The target is a SUF system NifU family Fe-S cluster assembly protein from Chloroflexota.

Target sequence: MDALYREAILDHYRHPRHKGTLDAADIHYHDSNPFCGDEIAIDLKVEDGKVVDAAFDGRGCAISQATASMLMEEVIGRTLDELKTWDKEYVLEMLGIEIGPVRLKCALLPLKVLKAGVWGLDEWPE

Starting minibinder sequence: SRAAREERRARRIVRLARMLYDKARREAREAGRPGNANIIVRLLNEAGEVVMEFDGGKSGDPAERPTVELNLPELSEEQKRLIRERFEAFLRRQ

Predicted starting complex, target first:
């Protein structure tokens, strides 16, 4: 299973899902990780409190890009109320491998951008 | 909680199934097969028996369609329901 999770991360890095922008997105937000220089932008389209489409763009290490790619697949079909409960544990579980402290903010940046865009939060996910 | 742990496992399985599906479709394209080749995804128990199967394909010879298999520990009925719901929604978007 560990090898499959690592393969999934590399696959999402090399073949990102939903990379780009959305026409007429309801939410658009971008941010960077000052420690590694990764950049993530996220667009969401929302109807009746539910994410109906999502896209990300940016640049950075494999962990930040793969996490953003996986996150785009996770958010579609979810309500904003559900997304508000997502935290560091959700992201680390989504990746399925051990993330050391040096890479932790790389992994968390996409969720930080998502929550900042939807709710104006300006803190790293805990 | 047990329910939260079971839900997390189901989500990870859906994510792995999506990745395997996408990889199989890319490999078919690289091998010169039609870009819309239908992929069969099977979830197997530890005894090798098919416990769930997903097929978005039309009538035709199933032996000609690429098949991916994922061996899993026993799944609860709630996990099966979540996997079916989410993976079928993914297939409809393809």
């Amino acid at each position: 299973m560990d090898a499959l999770y690592r393969e999934a991360i590399l696959d999402h890095y090399r073949h990102p899902r939903h990379k780009g922008t959305l026409d007429a997105a309801d939410i658009h937000y971008h941010d960077s990780n000052p420690f590694c220089g990764d950049e993530i932008a996220i667009d969401l389209k929302v109807e009746d409190g539910k994410v109906v489409d999502a896209a990300f763009d940016g640049r950075g290490c494999a962990i930040s890009q793969a996490t953003a790619s996986m996150l785009m697949e996770e958010v579609i079909g979810r309500t904003l109320d559900e997304l508000k409960t997502w935290d560091k544990e959700y992201v680390l579980e989504m990746l399925g491998i051990e993330i050391g402290p040096v890479r932790l903010k790389c992994a968390l940046l996409p969720l930080k951008v998502l929550k900042a865009g939807v709710w104006g939060l300006d803190e790293w996910p805990e | 909680s047990r329910a939260a742990r079971e839900e997390r496992r189901a989500r990870r399985i859906v994510r792995l199934a999506r990745m395997l599906y996408d990889k199989a479709r890319r490999e078919a394209r690289e091998a010169g097969r039609p870009g819309n080749a239908n992929i069969i995804v099977r979830l197997l128990n530890e005894a090798g028996e098919v416990v769930m199967e997903f097929d978005g394909g039309k009538s035709g010879d199933p032996a000609e369609r690429p098949t991916v298999e994922l061996n899993l520990p026993e799944l609860s009925e709630e996990q099966k329901r979540l996997i079916r719901e989410r993976f079928e929604a993914f297939l409809r978007r393809q």

All structures and outcomes described here are computed predictions, and none has been checked by experiment.

What happens with Arg12Gln, in the binder's first helix, where the arginine hydrogen-bonds to target Tyr5, forms a salt bridge with target Glu93 and lies against both? Predicted binding is improved, and this candidate becomes the best design so far. Glutamine keeps the Tyr5 contacts and trades the salt bridge for a hydrogen bond to the backbone of Glu93. A shorter, neutral polar side chain may simply fit this spot better.

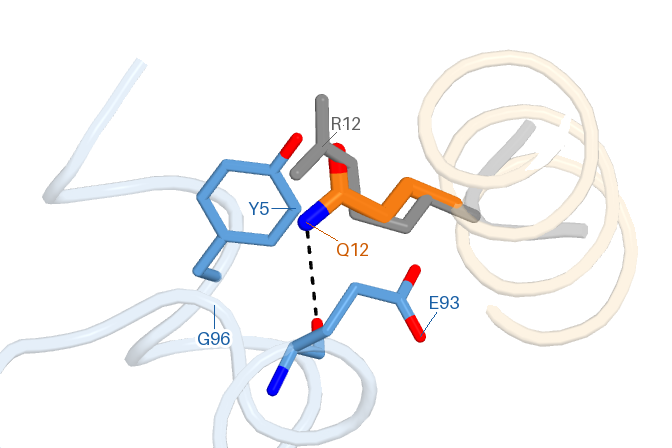
Arg12Gln beside target Tyr5, Glu93 and Gly96, with the old side chain in gray, the new one in orange and target residues in blue. In every panel, a dashed line is a polar contact in that particular model; a bond that most other predictions lack is treated as absent in the text.

Farther along that helix, binder Arg26 makes a salt bridge with target Asp11 and rests against target His15, but also sits near the like charge of target Arg17. How does Arg26Ile fare? The modelled interaction gets much weaker. The binder can no longer be placed reliably on the target, so its new contacts are unknown, though an isoleucine could not supply the salt bridge.

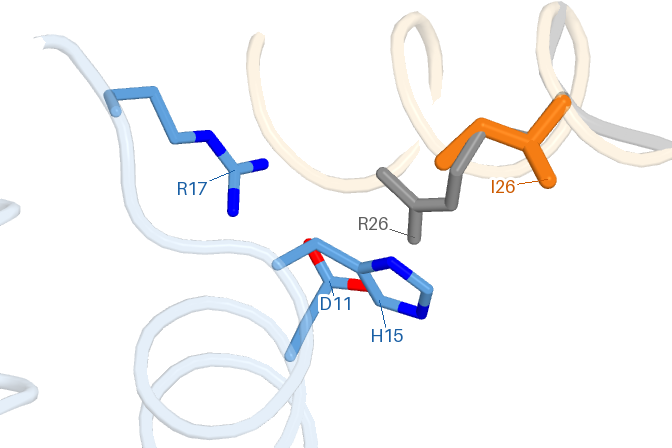
Arg26Ile superimposed on the earlier design's pose, with target Asp11, His15 and Arg17.

What if Arg26Ser puts a small polar residue in place of the arginine that reaches target Asp11 and His15? This is predicted to be severely damaging. Serine has no lasting contact with the target, and binder Asp22 loses its salt bridge to target Arg17. New salt bridges appear elsewhere, such as binder Arg11 with target Glu74, but they apparently cannot make up for the losses around position 26.

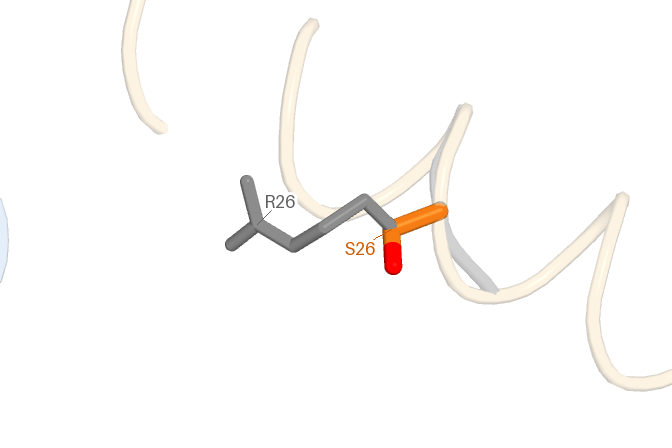
Arg26Ser, with the old binder overlaid on the new pose and no target residue near enough to draw.

In the best design so far, binder Arg18 only grazes target Glu73 and Glu74. What does Arg18Tyr do? It is expected to reduce affinity greatly. Tyrosine just brushes Glu73, and so small a difference in contacts does not explain the size of the effect. One possibility is that arginine's positive charge is attracted to this acidic patch even without close contact.

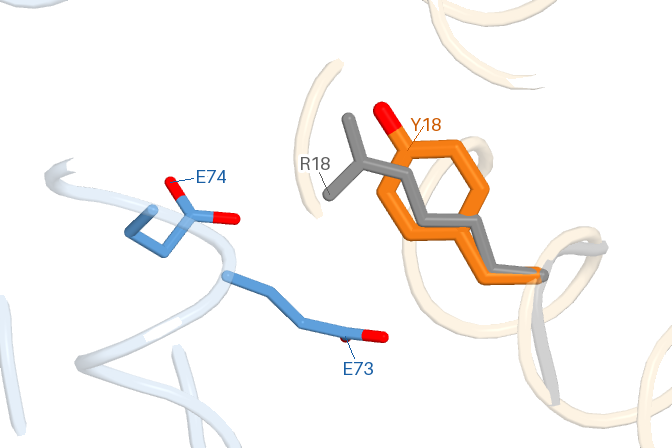
Arg18Tyr next to target Glu73 and Glu74.

How does the design respond to Arg26Val, which swaps the partner of target Asp11 and His15 for a small, branched hydrophobic residue? Predicted binding is sharply reduced. Valine does not hold on to the target, and the bridge from binder Asp22 to target Arg17 disappears. Binder Arg15 and Arg18 gain salt bridges to target Glu73, which again suggests that pairings elsewhere are no substitute for those of Arg26.

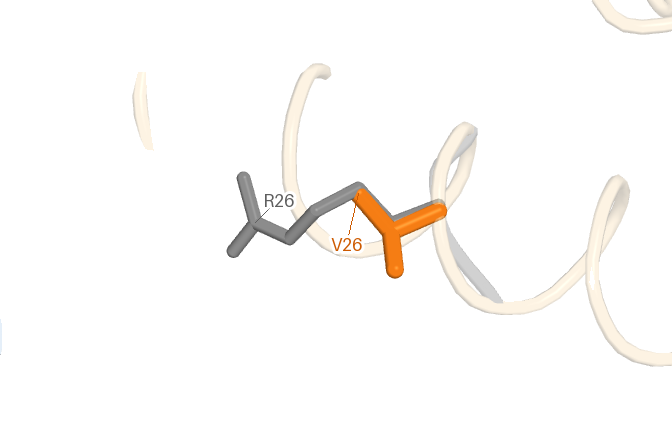
Arg26Val, with the old binder laid over the new pose and no target residue within drawing range.

Binder Arg9, also in the first helix, has no consistent contact with the target. What comes of reversing its charge with Arg9Glu? The modelled interaction gets stronger, and the change is carried forward with Gln12. Glutamate makes no stable contact either, but binder Arg18 now leans on target Glu73 and binder Arg93 on target Ile76, while Gln12 loses its hydrogen bond to target Tyr5. The effect seems indirect, perhaps through less repulsion within an arginine-rich helix.

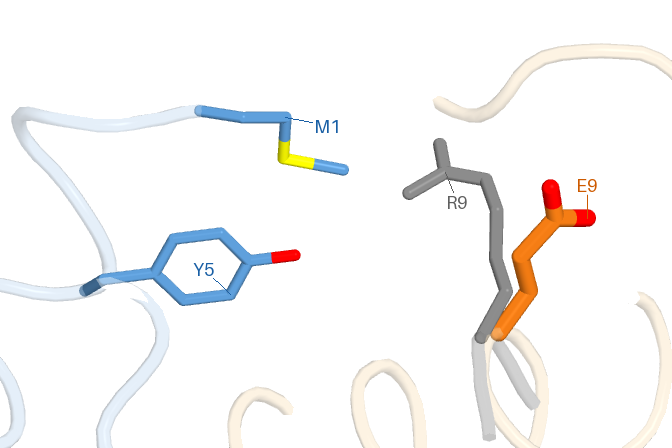
Arg9Glu, shown with target Met1 and Tyr5.

What is the effect of Lys23His, given that this first-helix lysine forms a salt bridge with target Glu7? It is predicted to be strongly deleterious. Histidine, shorter and mostly uncharged, finds no steady partner. Binder Met19 also comes away from Glu7, and binder Arg18 loses its packing with target Glu73, so the cost may reflect a loosening of neighbouring contacts as well as the missing charge.

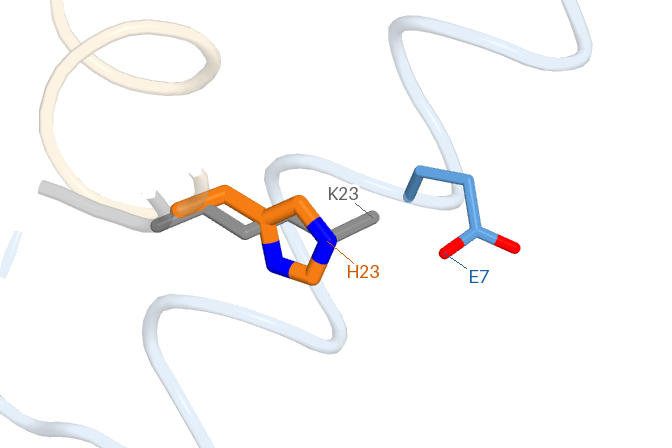
Lys23His near target Glu7.

Binder Met19 lies across Glu7, Ala8 and Asp11 on a target helix. What follows from Met19Phe? The change is expected to enhance affinity, and it joins Glu9 and Gln12 in the best design so far. The ring covers the same residues, plausibly with a broader, more rigid surface. Elsewhere, binder Arg15 gains a salt bridge to target Glu93, while binder Arg8 and Lys23 lose theirs to target Glu93 and Glu7, respectively.

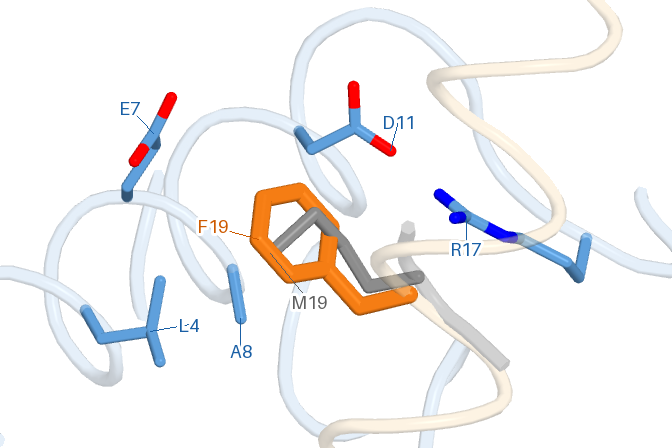
Met19Phe among target Leu4, Glu7, Ala8, Asp11 and Arg17.

In the binder's second helix, Leu82 makes no sustained contact with the target. Where does Leu82Ile lead? Predicted binding is essentially unchanged, and leucine stays. Isoleucine does not engage the target either, so this exchange of similar hydrophobic side chains probably goes unfelt at the interface.

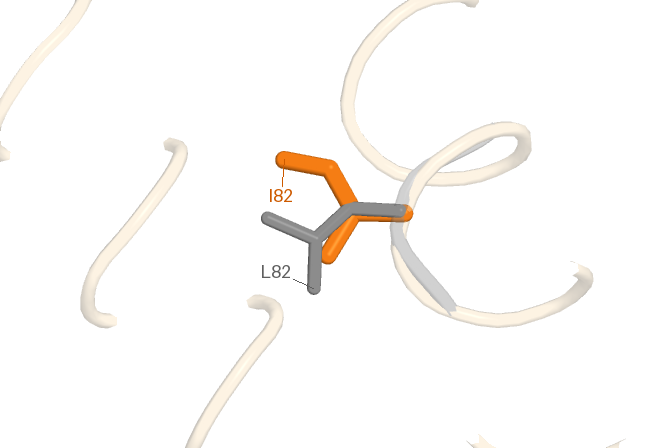
Leu82Ile, with no target residue close enough to show.

By now binder Arg18 presses against target Glu73 and forms salt bridges with both Glu73 and Glu74. How does Arg18Asn compare? The modelled interaction gets weaker. Asparagine only skims Glu73, and packing is lost between binder Arg15 and target Glu74 and between binder Arg93 and target Ile76. Together with the tyrosine candidate, this suggests that the acidic patch prefers a long, positive side chain.

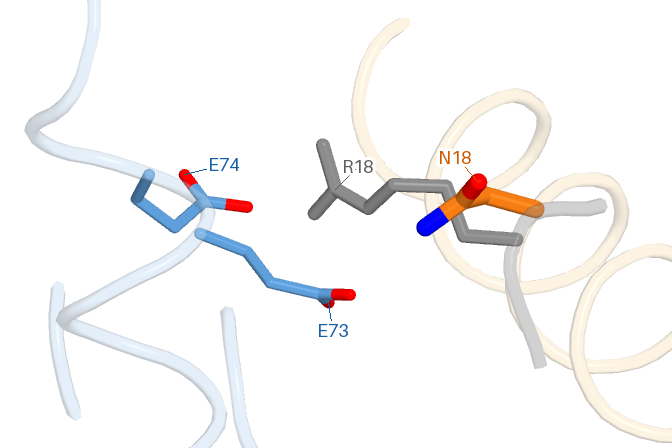
Arg18Asn beside target Glu73 and Glu74.

Since the arrival of Phe19, binder Lys23 has had no regular partner on the target. What does Lys23Arg bring? It is predicted to be neutral, and the lysine is retained. Arginine does form a salt bridge with target Glu7, but an exposed ion pair may barely repay the cost of shedding water and ordering a flexible side chain.

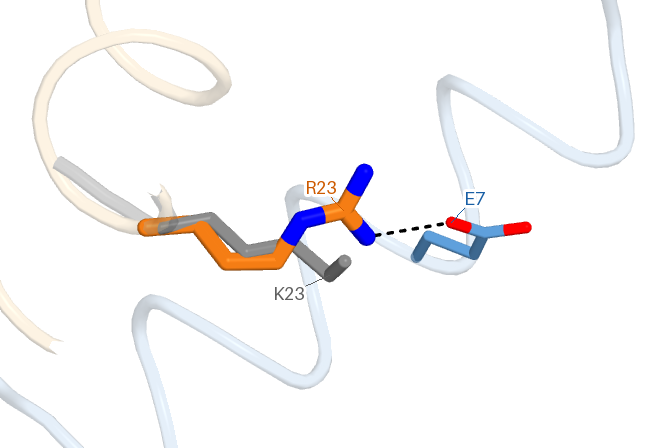
Lys23Arg with target Glu7.

What happens when Phe19Ile replaces the ring covering target Glu7, Ala8 and Asp11 with a branched aliphatic group? Predicted binding is greatly reduced. Isoleucine touches target Ala8, Asp11 and His12, and the binder shifts position. Despite some new contacts, binder Arg11 and Gln12 lose their polar links to target Glu93. The ring's shape may therefore help keep the whole helix aligned.

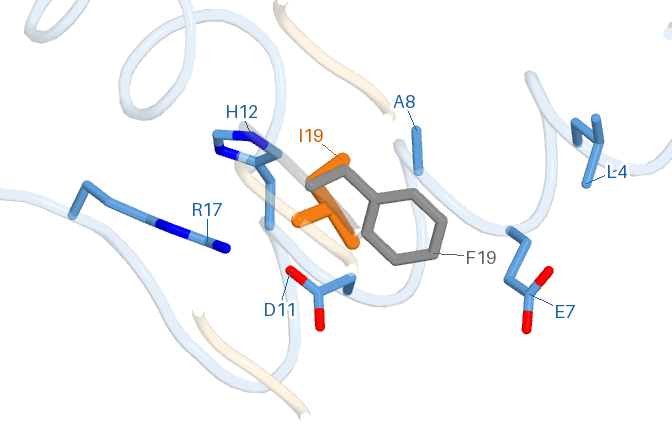
Phe19Ile among target Leu4, Glu7, Ala8, Asp11, His12 and Arg17.

Binder Arg26 now hydrogen-bonds to target His15 as well as lying against it and pairing with target Asp11, with target Arg17 still nearby. What does a negative charge do here, through Arg26Glu? It is expected to reduce affinity severely. Glutamate settles on no target residue, not even Arg17, and is probably repelled by Asp11. Binder Lys23 regains its bridge to target Glu7, while binder Arg18 loses its own to target Glu73.

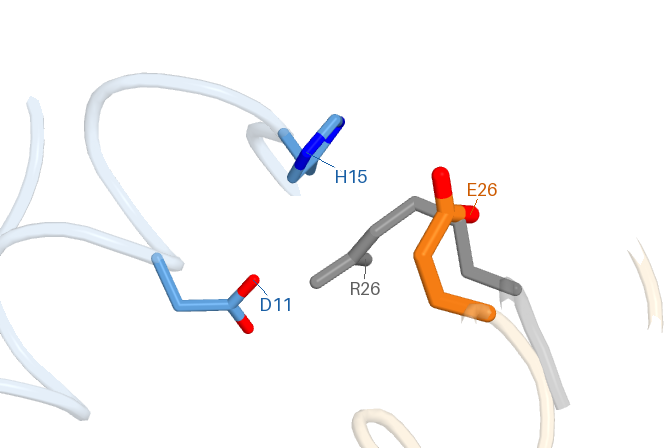
Arg26Glu near target Asp11 and His15.

And Arg26Phe, which offers target Asp11 and His15 an aromatic ring in place of arginine's flat, charged tip? The modelled interaction gets far weaker. Phenylalanine does lie against His15, but it provides neither the hydrogen bond nor the salt bridge to Asp11. Packing alone appears insufficient at this position.

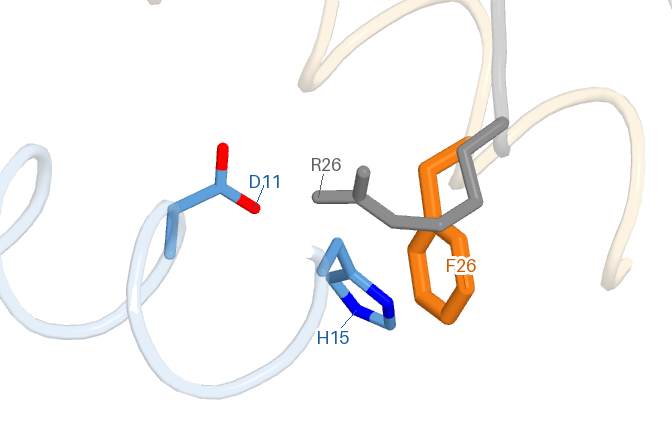
Arg26Phe alongside target Asp11 and His15.

Binder Arg15 forms salt bridges with target Glu74 and Glu93, hydrogen-bonds to target Tyr90 and nestles against Glu74 and target Met94. How does Arg15Trp turn out? It is predicted to be deleterious. Tryptophan touches all of these residues and hydrogen-bonds to Glu74, but the salt bridges are gone, and binder Arg18 loses its hold on target Glu73. Between these glutamates, charge seems to be worth more than bulk.

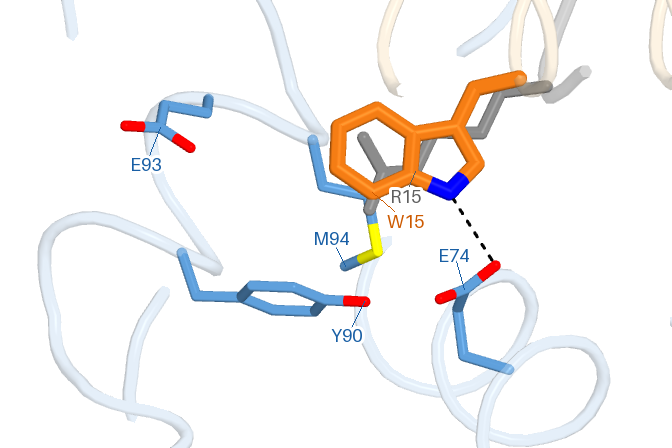
Arg15Trp among target Glu74, Tyr90, Glu93 and Met94.

What does Phe19Tyr do by adding a hydroxyl to the ring that sits over target Glu7, Ala8 and Asp11? Predicted binding is about the same, so phenylalanine is kept. Tyrosine preserves those contacts and also reaches target Leu4. The aromatic ring that both residues share is probably what matters.

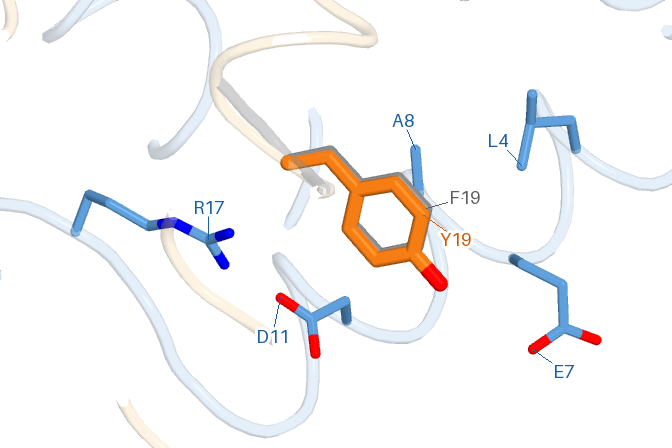
Phe19Tyr with target Leu4, Glu7, Ala8, Asp11 and Arg17.

One helical turn away, binder Leu16 sits against target Leu4 and Tyr5. What is the result of enlarging it with Leu16Trp? The change is predicted to be tolerated, with no clear gain, and is not carried forward. Tryptophan extends the contact to target Met1, and binder Arg8 pairs with target Glu93. However, binder Gln12 and Arg15 lose their polar links to Glu93, and Arg15 its hydrogen bond to target Tyr90, so gains and losses may cancel.

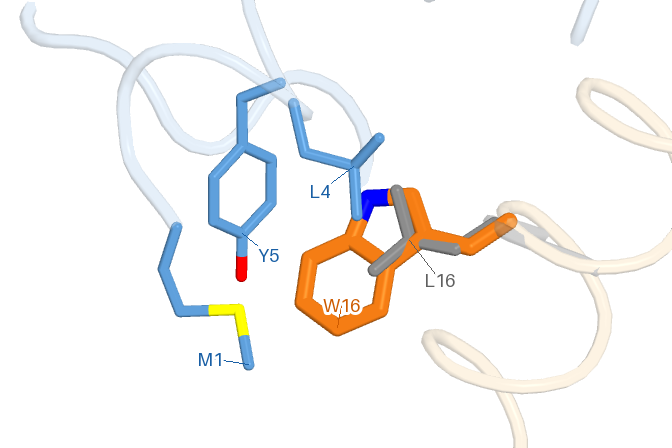
Leu16Trp beside target Met1, Leu4 and Tyr5.

How does Arg26Lys fare, exchanging one positive side chain for another where the binder meets target Asp11 and His15? It is predicted to be highly damaging. Lysine touches His15 but forms neither the hydrogen bond to it nor the salt bridge with Asp11. The site seems to need arginine's longer reach and its guanidinium group, which can donate hydrogen bonds in several directions.

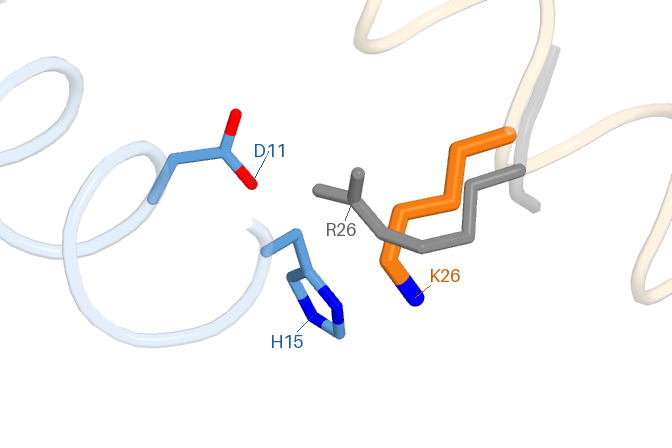
Arg26Lys next to target Asp11 and His15.

Binder Gln12 rests on target Tyr5 and hydrogen-bonds to the backbone of target Glu93. What happens with Gln12Leu, which brings a nonpolar side chain of similar size? Predicted binding is much reduced. Leucine fits against Tyr5 and Glu93 but cannot make the hydrogen bond. Since arginine and glutamine each form a polar link to Glu93, the position probably needs a hydrogen-bond donor.

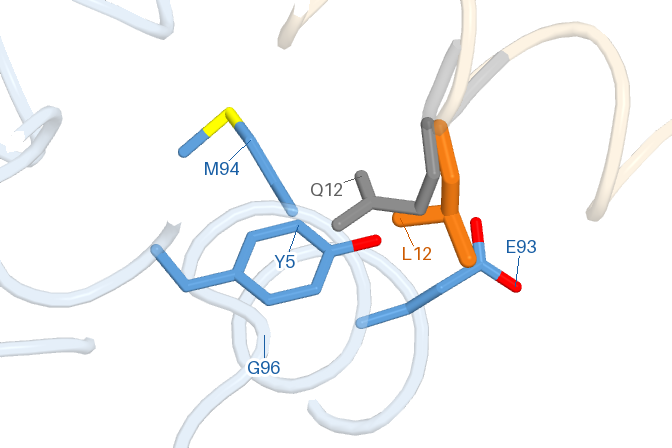
Gln12Leu among target Tyr5, Glu93, Met94 and Gly96.

The best design overall combines Arg9Glu, Arg12Gln and Met19Phe. Its predicted binding is greatly improved over the start, and its interface is modelled with confidence.

Final sequence: SRAAREEREARQIVRLARFLYDKARREAREAGRPGNANIIVRLLNEAGEVVMEFDGGKSGDPAERPTVELNLPELSEEQKRLIRERFEAFLRRQ

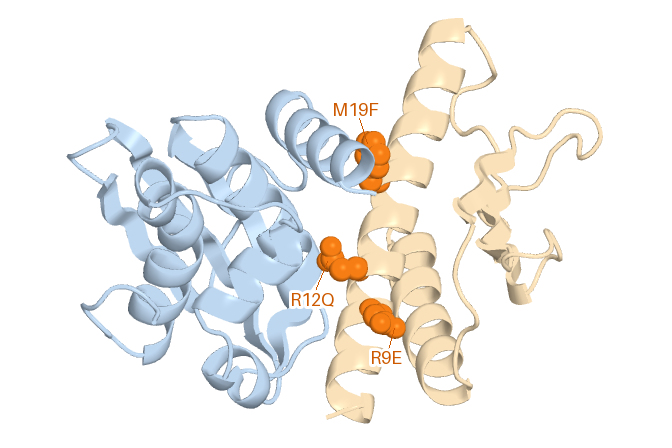
The whole final complex, with the target in pale blue, the binder in pale orange and the side chains that differ from the start as orange spheres.

For this target, the predictions favor an interface carried mainly by the binder's first helix, with the second adding contacts from binder Arg86 and Arg93 around target Ile76, Arg78 and Glu82. Binder position 26 calls for arginine to engage target Asp11 and His15. Position 19 is best served by an aromatic ring, phenylalanine or tyrosine, over target Glu7, Ala8 and Asp11, and position 12 by glutamine between target Tyr5 and the Glu93 backbone. Arginines at binder positions 15 and 18 suit the acidic surface of target Glu73, Glu74 and Glu93. The binder has more freedom at position 16, with leucine or tryptophan, and at 23, with lysine or arginine, while glutamate is preferred to arginine at 9 despite making no lasting contact.

The predictions argue against replacing binder Arg26, even with lysine, against removing the charge at 15 or 18, and against leucine at 12, isoleucine at 19 or histidine at 23. They favor preserving these polar links and the aromatic packing over simply adding contacts elsewhere.